The binder, a nanobody, covered a mostly helical surface of a SnoaL-like polyketide cyclase from Hapalosiphonaceae. A nonpolar patch of methionine, phenylalanine and leucine lay there, bordered by glutamine and asparagine side chains and a polar loop. All structures and outcomes described here were computed from predicted complexes and their interfaces, not measured.

Target sequence: MSNQNIMPILPEVTQKTIEDHYAAIHALDLDAWVATFAQDGQSYDPVGTPSIQGHAALTQFFQNMFGQFQNVEVTKESMFVVENQAAVKWAATGVTKSGRQFQCEGIDVFHINDSGKIQTLLAYWNPETLKKQLQS

Starting nanobody: QVQLVESGGGLVQAGGSLRLSCAASGIDVEDVDVAWYRQDPGKQRALVARIYASDRLEYDDSVKGRFTISRDNAKNTVHLQMNSLKPEDTAVYYCNALDYLINEEYWGQGTQVTVSS

Backbone model:
């Protein structure tokens, strides 16, 4: 007895998942961040690189990406939600453990599955701007 | 210019100890992953120990309980304390640093460790 006619999630659920995603980054909370993704969820970060697929790969990515930071602040400058999808313009500032400051910005595009988890994340940002700041 | 300079290698009797040091310049060791690798003749370099920027530690099974990796941020240096040394620990040991955000990897010149029976 399988029900394949599950209603699309409410836009409020989409928004909540996205808010939890960024809150976990602000808290540098690995477990909370990974939990916002579907078990088989994937992230392209940035777009143009191989996907980071599944909780094991996402865990490794978070440790590598954010392990260098003392703190990170992410501001959602705009968010547009349509049913189970959203686009977010974000800006981030932070400090590395040695005290070097950085700022970057980008657009994230989310597809949320019927369980309210991130199925696909597309992160549009240019790592060269971050690289130049960290190298100086 | 990033440089990693290893020191502390040498000849030691089995059961003895050595402390390897990796002095970094041009990067801050607290911002990167730093590891010790070993190389045996004719083989690829193999991980011995790593300290992640997150402070997580990783050890090869063969050295657990005998080797300790540590970071000294004030001196911008990473150490490998090698205790209870065995002849099979004989190898060239290399310091490696990886800055994940900028995808840059750096290697030192290596230091020879020789353990005699």
């Amino acid at each position: 007895m399988s029900n394949q006619n599950i209603m699309p999630i409410l836009p409020e659920v989409t928004q909540k998942t996205i808010e939890d995603h960024y809150a976990a980054i602000h808290a540098l909370d690995l477990d909370a961040w990974v939990a916002t993704f579907a078990q088989d969820g994937q992230s392209y970060d940035p777009v143009g690189t191989p996907s980071i697929q599944g909780h094991a790969a996402l865990t490794q990515f978070f440790q590598n990406m954010f392990g260098q930071f003392q703190n990170v602040e992410v501001t959602k400058e705009s968010m547009f939600v349509v049913e189970n999808q959203a686009a977010v313009k974000w800006a981030a500032t932070g400090v590395t453990k040695s005290g070097r400051q950085f700022q970057c910005e980008g657009i994230d595009v989310f597809h949320i599955n019927d369980s309210g988890k991130i199925q696909t994340l597309l992160a549009y940002w240019n790592p060269e701007t971050l690289k130049k700041q960290l190298q100086s | 210019q990033v440089q990693l300079v290893e020191s502390g290698g040498g000849l030691v009797q089995a059961g003895g100890s050595l402390r390897l040091s990796c002095a970094a310049s041009g990067i801050d060791v607290e911002d990167v992953d730093v590891a010790w690798y070993r190389q045996d003749p004719g083989k690829q370099r193999a991980l011995v120990a790593r300290i992640y920027a997150s402070d997580r530690l990783e050890y090869d099974d063969s050295v657990k309980g005998r080797f300790t990796i540590s970071r000294d941020n004030a001196k911008n240096t990473v150490h490998l304390q090698m205790n209870s040394l065995k002849p099979e620990d004989t190898a060239v040991y290399y310091c490696n640093a990886l800055d994940y955000l900028i995808n840059e990897e750096y290697w030192g010149q290596g230091t020879q460790v020789t353990v005699s029976s």

Numbering runs sequentially along each chain, not by an antibody scheme. At the start, the binder's CDR1 met the target's Thr96, Lys97 and Ser98, while CDR2 lay against Gln63 and Gln68. CDR3 covered the target's nonpolar Met65, Phe69, Leu130 and Leu134. Each variant was built on and compared with the template, meaning the best design so far. All substitutions were in the binder.

## Variant 1: Glu104→Ala

Glu104→Ala in CDR3 was predicted to weaken binding greatly. The glutamate had only grazed the target's Lys131 and Gln135, yet without it the nanobody could not be placed reliably. Lost charge attraction to Lys131 may have mattered, but such light contacts don't explain so large an effect.

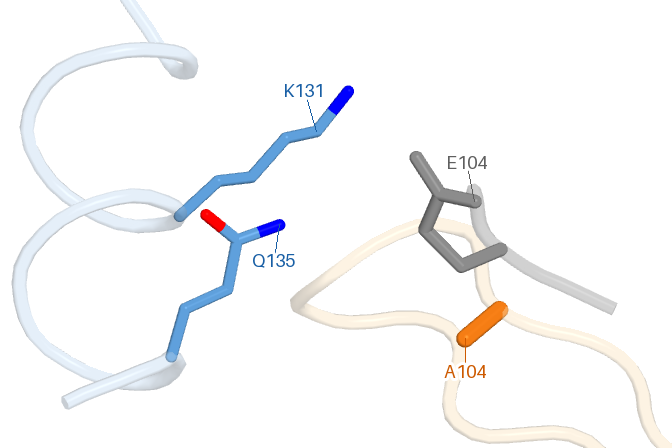
Glu104→Ala, with the old side chain in gray, the new one in orange, and the target's Lys131 and Gln135 in blue. Only one of the repeated predictions is pictured each time, with dashes for its possible hydrogen bonds; the text goes by what most predictions agree on, which may be fewer bonds.

## Variant 2: Ala53→Gly and Arg56→Ala

With Ala53→Gly and Arg56→Ala in CDR2, the design was far less likely to bind, by the model. Ala53 had rested on the target's Gln68 and hydrogen-bonded through its backbone to Lys97, while Arg56 lay against Gln63. No dependable complex emerged. Trimming both side chains probably removed packing, and glycine may have loosened the loop.

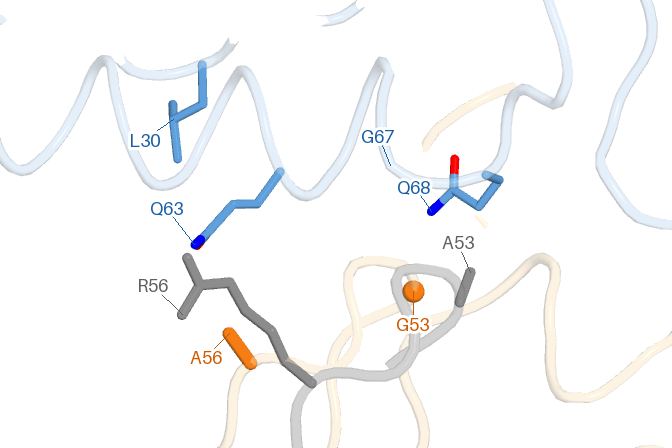
Ala53→Gly and Arg56→Ala with the target's Leu30, Gln63, Gly67 and Gln68.

## Variant 3: Asp31→Leu and Arg56→Tyr

Pairing Asp31→Leu in CDR1 with Arg56→Tyr sharply reduced predicted binding. Asp31 had hydrogen-bonded to the target's Thr96 and Ser98 and to the backbone of Lys97 and Ser98, which a leucine side chain cannot do. That loss may explain why the pose became uncertain, although the binder's contact with target Gln63 was at stake too.

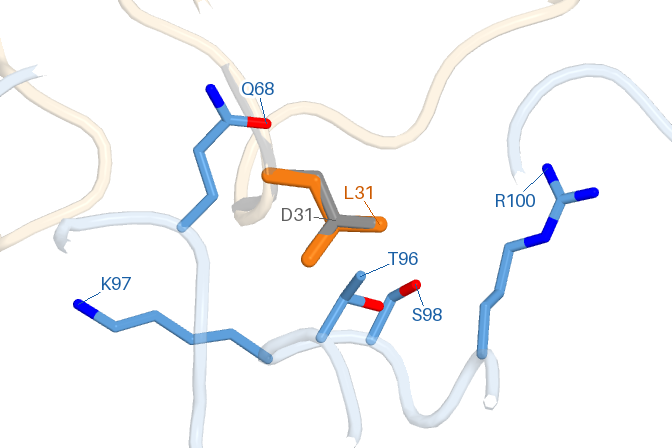
Asp31→Leu, laid onto the template's pose, near the target's Thr96, Lys97 and Ser98.

## Variant 4: Leu101→Ile

Leu101→Ile in CDR3 was predicted to strengthen binding. Both side chains sat against the same target residues: Met65, Gln68, Phe69, Leu130 and Leu134. The contacts alone therefore don't explain the gain, though isoleucine branches closer to the backbone and may have fitted the patch more snugly. This variant became the template.

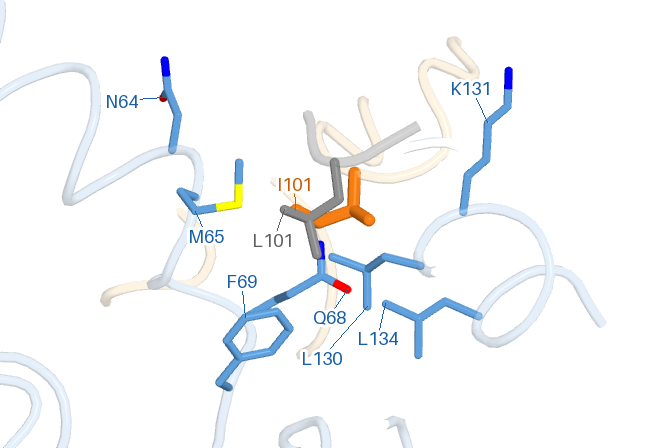
Leu101→Ile among the target's Met65, Gln68, Phe69, Leu130 and Leu134.

## Variant 5: Ser54→Arg and Ile101→Phe

The variant carrying Ser54→Arg and Ile101→Phe was expected to be a much weaker binder. Ser54 in CDR2 had shared a backbone-to-backbone hydrogen bond with the target's Gly67, and Ile101 had occupied the nonpolar patch. Extra bulk at either close contact could account for the lack of a convincing complex.

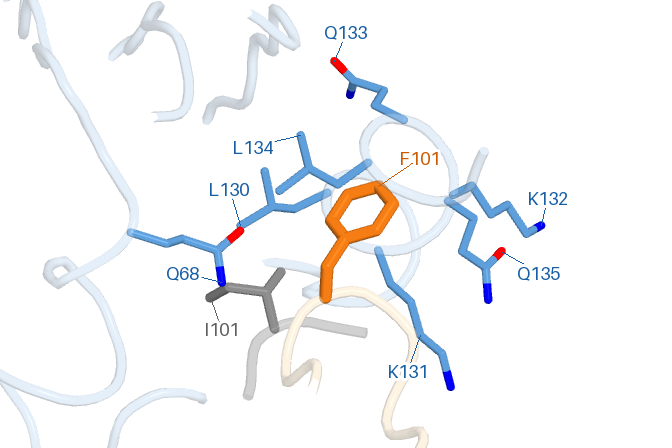
Ile101→Phe, overlaid on the template's pose, with the target's Gln68 and Leu130 through Gln135.

## Variant 6: Tyr52→Thr

After Tyr52→Thr in CDR2, predicted binding was greatly reduced. Tyrosine had only brushed the target's Asn64, and threonine made no consistent contact. Elsewhere, the binder's Ile102 lost its packing against target Leu134, suggesting that the aromatic ring helped position CDR3.

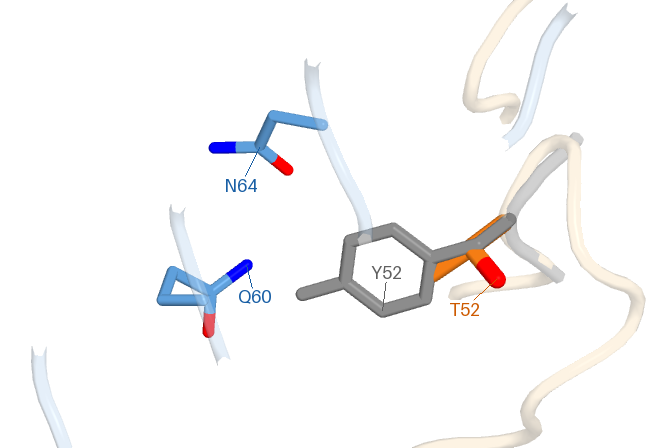
Tyr52→Thr beside the target's Gln60 and Asn64.

## Variant 7: Ile102→Phe

Ile102→Phe in CDR3 made the design less likely to bind, by the model. Phenylalanine met the target's Lys131, Leu134 and Gln135, just as isoleucine had. With the partners unchanged, the cause was unclear, but a flat ring may suit this helix less well than a compact aliphatic group.

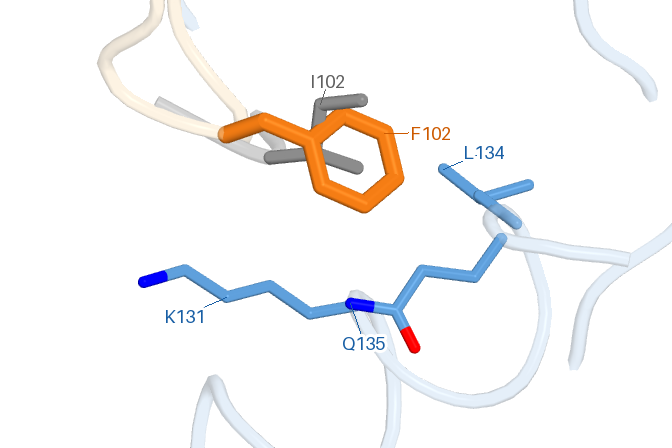
Ile102→Phe with the target's Lys131, Leu134 and Gln135.

## Variant 8: Asp55→Val and Tyr100→Asp

Together, Asp55→Val and Tyr100→Asp were predicted to weaken binding severely. Asp55 in CDR2 had scarcely reached the target's Lys97, whereas Tyr100 in CDR3 had lain on Asn64 and Met65. The variant had no trustworthy pose. Trading a ring for a charge beside methionine was a plausible cause, though neither substitution was tested alone.

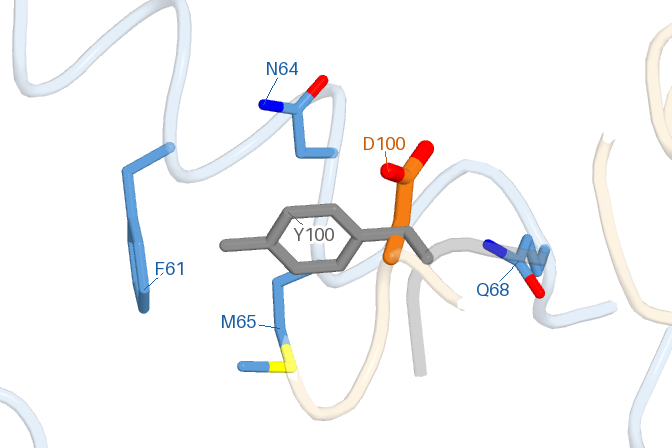
Tyr100→Asp near the target's Phe61, Asn64, Met65 and Gln68.

## Variant 9: Ala53→Gln and Ile102→Glu

Ala53→Gln with Ile102→Glu left the design far less likely to bind, by the model, and its placement was uncertain. Glutamine may have crowded the spot where alanine met the target's Gln68 and Lys97. Glutamate might have paired with target Lys131, but was probably a poor replacement for isoleucine against Leu134.

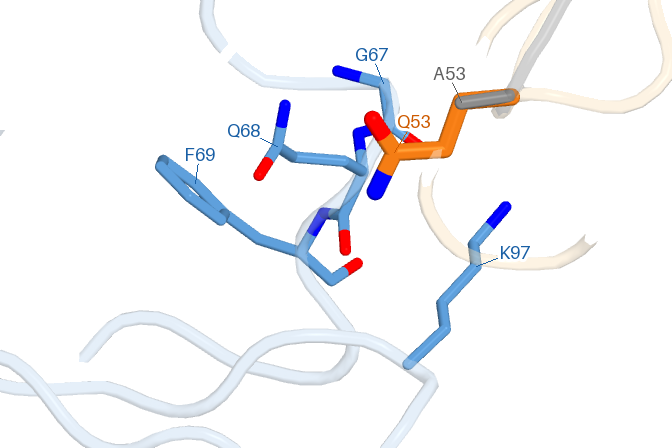
Ala53→Gln, set onto the template's pose, with the target's Gly67, Gln68, Phe69 and Lys97.

## Variant 10: Tyr100→Phe

Tyr100→Phe reduced predicted binding. The ring stayed against the target's Asn64 and Met65 and also reached Phe61, so lost packing was not an evident cause. The hydroxyl may have suited this partly polar edge, although no hydrogen bond from it to the target was seen.

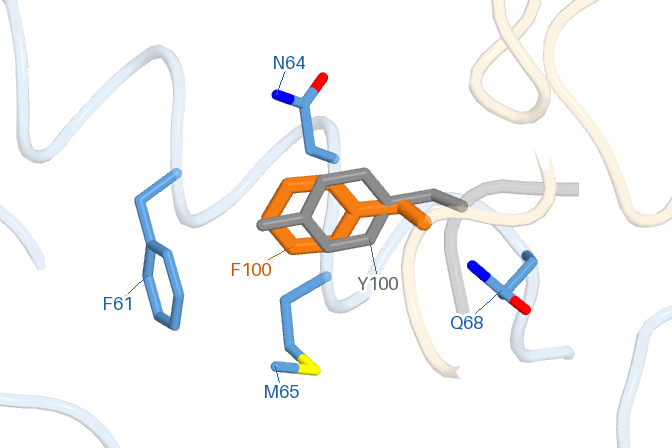
Tyr100→Phe alongside the target's Phe61, Asn64, Met65 and Gln68.

## Variant 11: Asp31→Ile

With Asp31→Ile alone, the nanobody was expected to be a far weaker binder. No reliable complex remained. Isoleucine cannot reproduce aspartate's hydrogen bonds to the target's Thr96 to Ser98 stretch, so this single substitution pointed to those bonds as an anchor for CDR1.

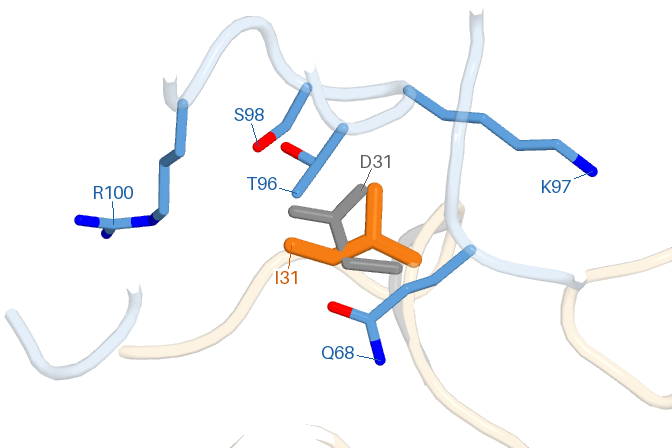
Asp31→Ile, superimposed on the template's pose, by the target's Thr96, Lys97 and Ser98.

## Variant 12: Asp31→Thr and Ser54→Tyr

Combining Asp31→Thr with Ser54→Tyr reduced predicted binding by a wide margin and left the pose unresolved. Threonine can hydrogen-bond, but it lacks aspartate's charge and reach toward the target's Lys97 and Ser98. Tyrosine could also have disturbed the close backbone contact with target Gly67.

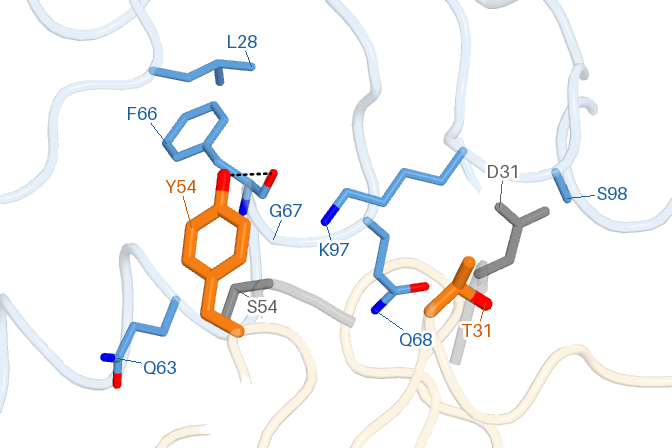
Asp31→Thr and Ser54→Tyr with target residues including Gln63, Gly67, Lys97 and Ser98.

## Variant 13: Tyr52→Phe and Asp99→Asn

Tyr52→Phe plus Asp99→Asn improved predicted binding. Phe52 kept an aromatic ring but had no persistent target contact, while Asn99 in CDR3 retained aspartate's hydrogen bond to the target's Gln68. A neutral amide may be cheaper to bury than a carboxylate, but neither substitution could be credited separately. Both joined Ile101 in the template.

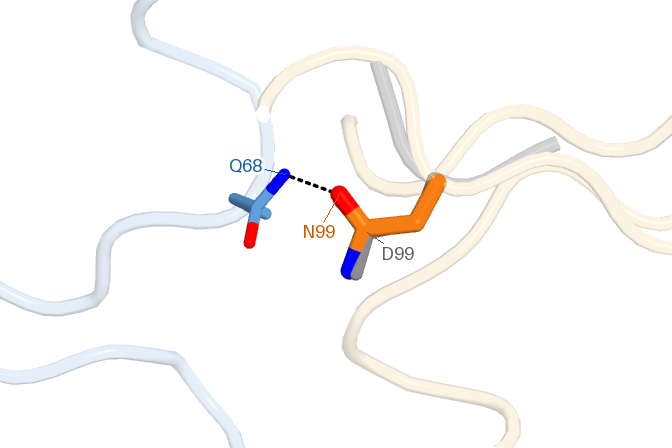
Asp99→Asn next to the target's Gln68.

## Variant 14: Ile101→Trp

Ile101→Trp was predicted to weaken binding. Tryptophan kept isoleucine's partners, reached the target's Trp125 and hydrogen-bonded to the backbone of Met65. However, the binder's Tyr100 lost its own packing on that methionine. The larger ring seemed to gain contacts at its neighbor's expense.

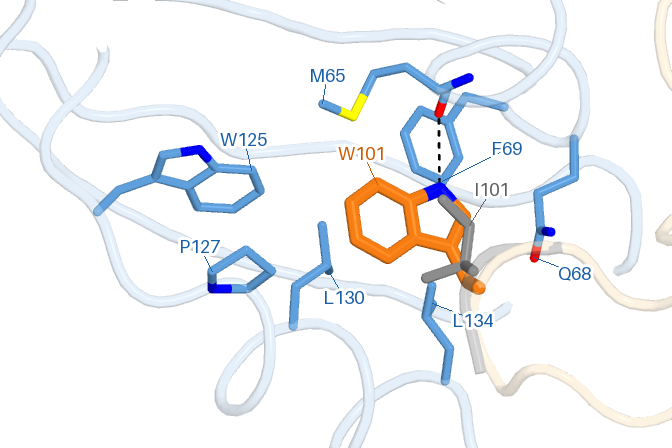
Ile101→Trp amid target residues including Met65, Phe69, Trp125, Leu130 and Leu134.

## Variant 15: Arg56→Asn

Arg56→Asn left predicted binding essentially unchanged. The shorter side chain only skimmed the target's Gln63, and the binder's Ser54 stopped packing against target Gly67. Those contacts apparently contributed little here. The template kept Arg56.

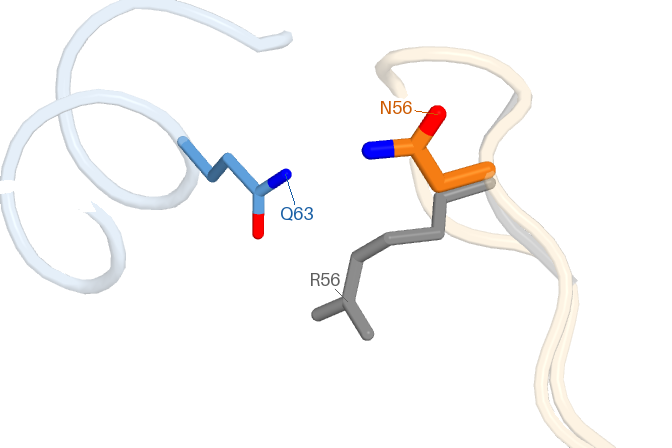
Arg56→Asn beside the target's Gln63.

## Variant 16: Asp33→Asn

Asp33→Asn in CDR1 made the design more likely to bind, by the model. Aspartate had made no lasting contact, whereas asparagine hydrogen-bonded to the target's Asn64, perhaps because an amide can donate as well as accept. The binder's Ser54 also gained a hydrogen bond to target Gln63, while Asp31 lost its bond to the target's Lys97 backbone. Asn33 entered the template.

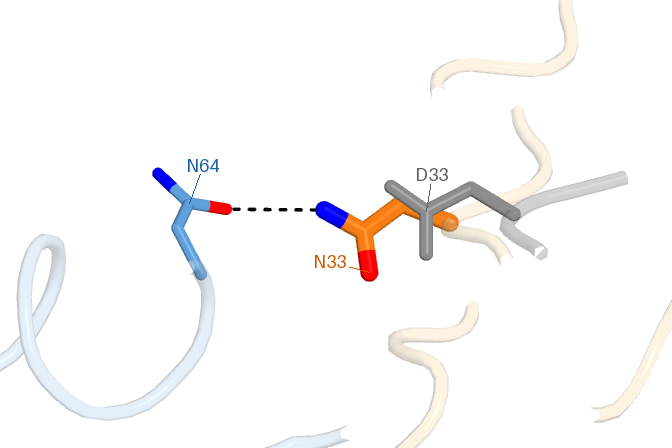
Asp33→Asn with the target's Asn64.

## Variant 17: Val29→Phe and Glu58→Gln

With Val29→Phe and Glu58→Gln, predicted binding stayed about the same. Position 29 made no regular target contact in either form, and Gln58 gained only a glancing one with the target's Gln60. The binder's Asp28 came away from target Ser98, with little apparent net cost. Neither substitution was kept.

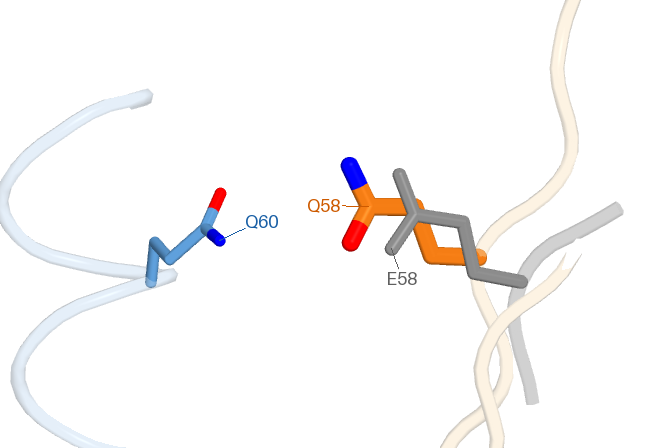
Glu58→Gln near the target's Gln60.

## The final design

The best design was variant 16, carrying Asp33→Asn, Tyr52→Phe, Asp99→Asn and Leu101→Ile. It was expected to be a much stronger binder than the starting nanobody, and its interface was predicted with confidence.

Final nanobody: QVQLVESGGGLVQAGGSLRLSCAASGIDVEDVNVAWYRQDPGKQRALVARIFASDRLEYDDSVKGRFTISRDNAKNTVHLQMNSLKPEDTAVYYCNALNYIINEEYWGQGTQVTVSS

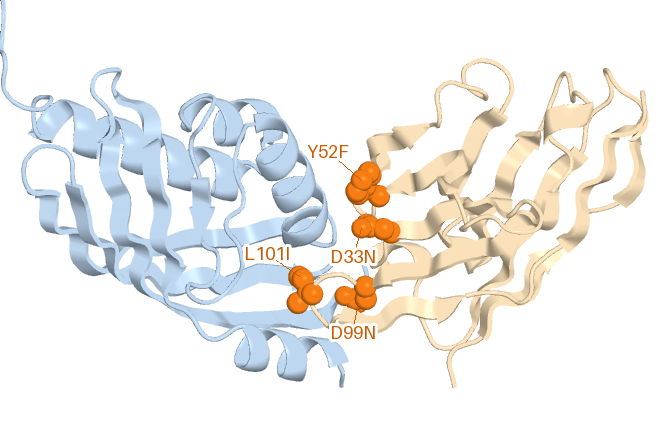
The whole final complex, with the target pale blue, the binder pale orange and side chains that differ from the start as orange spheres.

## What this target wants from a binder

On the target's nonpolar patch and adjoining helix, the predictions favored isoleucine at binder positions 101 and 102, with Tyr100 lying over target Asn64 and Met65. Around that core, they favored hydrogen bonds from the binder's Asp31 to target Ser98, Asn33 to target Asn64, and Asn99 to target Gln68, although Asn99 was only tested alongside Phe52.

In CDR2, they favored an aromatic ring at 52, which rested on target Gln63 in the final complex. Small residues at 53 and 54 appeared to suit the close approach to target Gly67, though that evidence came only from paired substitutions. Binder positions 29, 56 and 58 tolerated some change.

The predictions argued against replacing the binder's Asp31 or Tyr100, trimming Glu104 to alanine, removing the ring at 52, or putting aromatic bulk at 101 or 102. Every retained substitution roughly preserved side-chain size while adjusting shape, polarity or charge.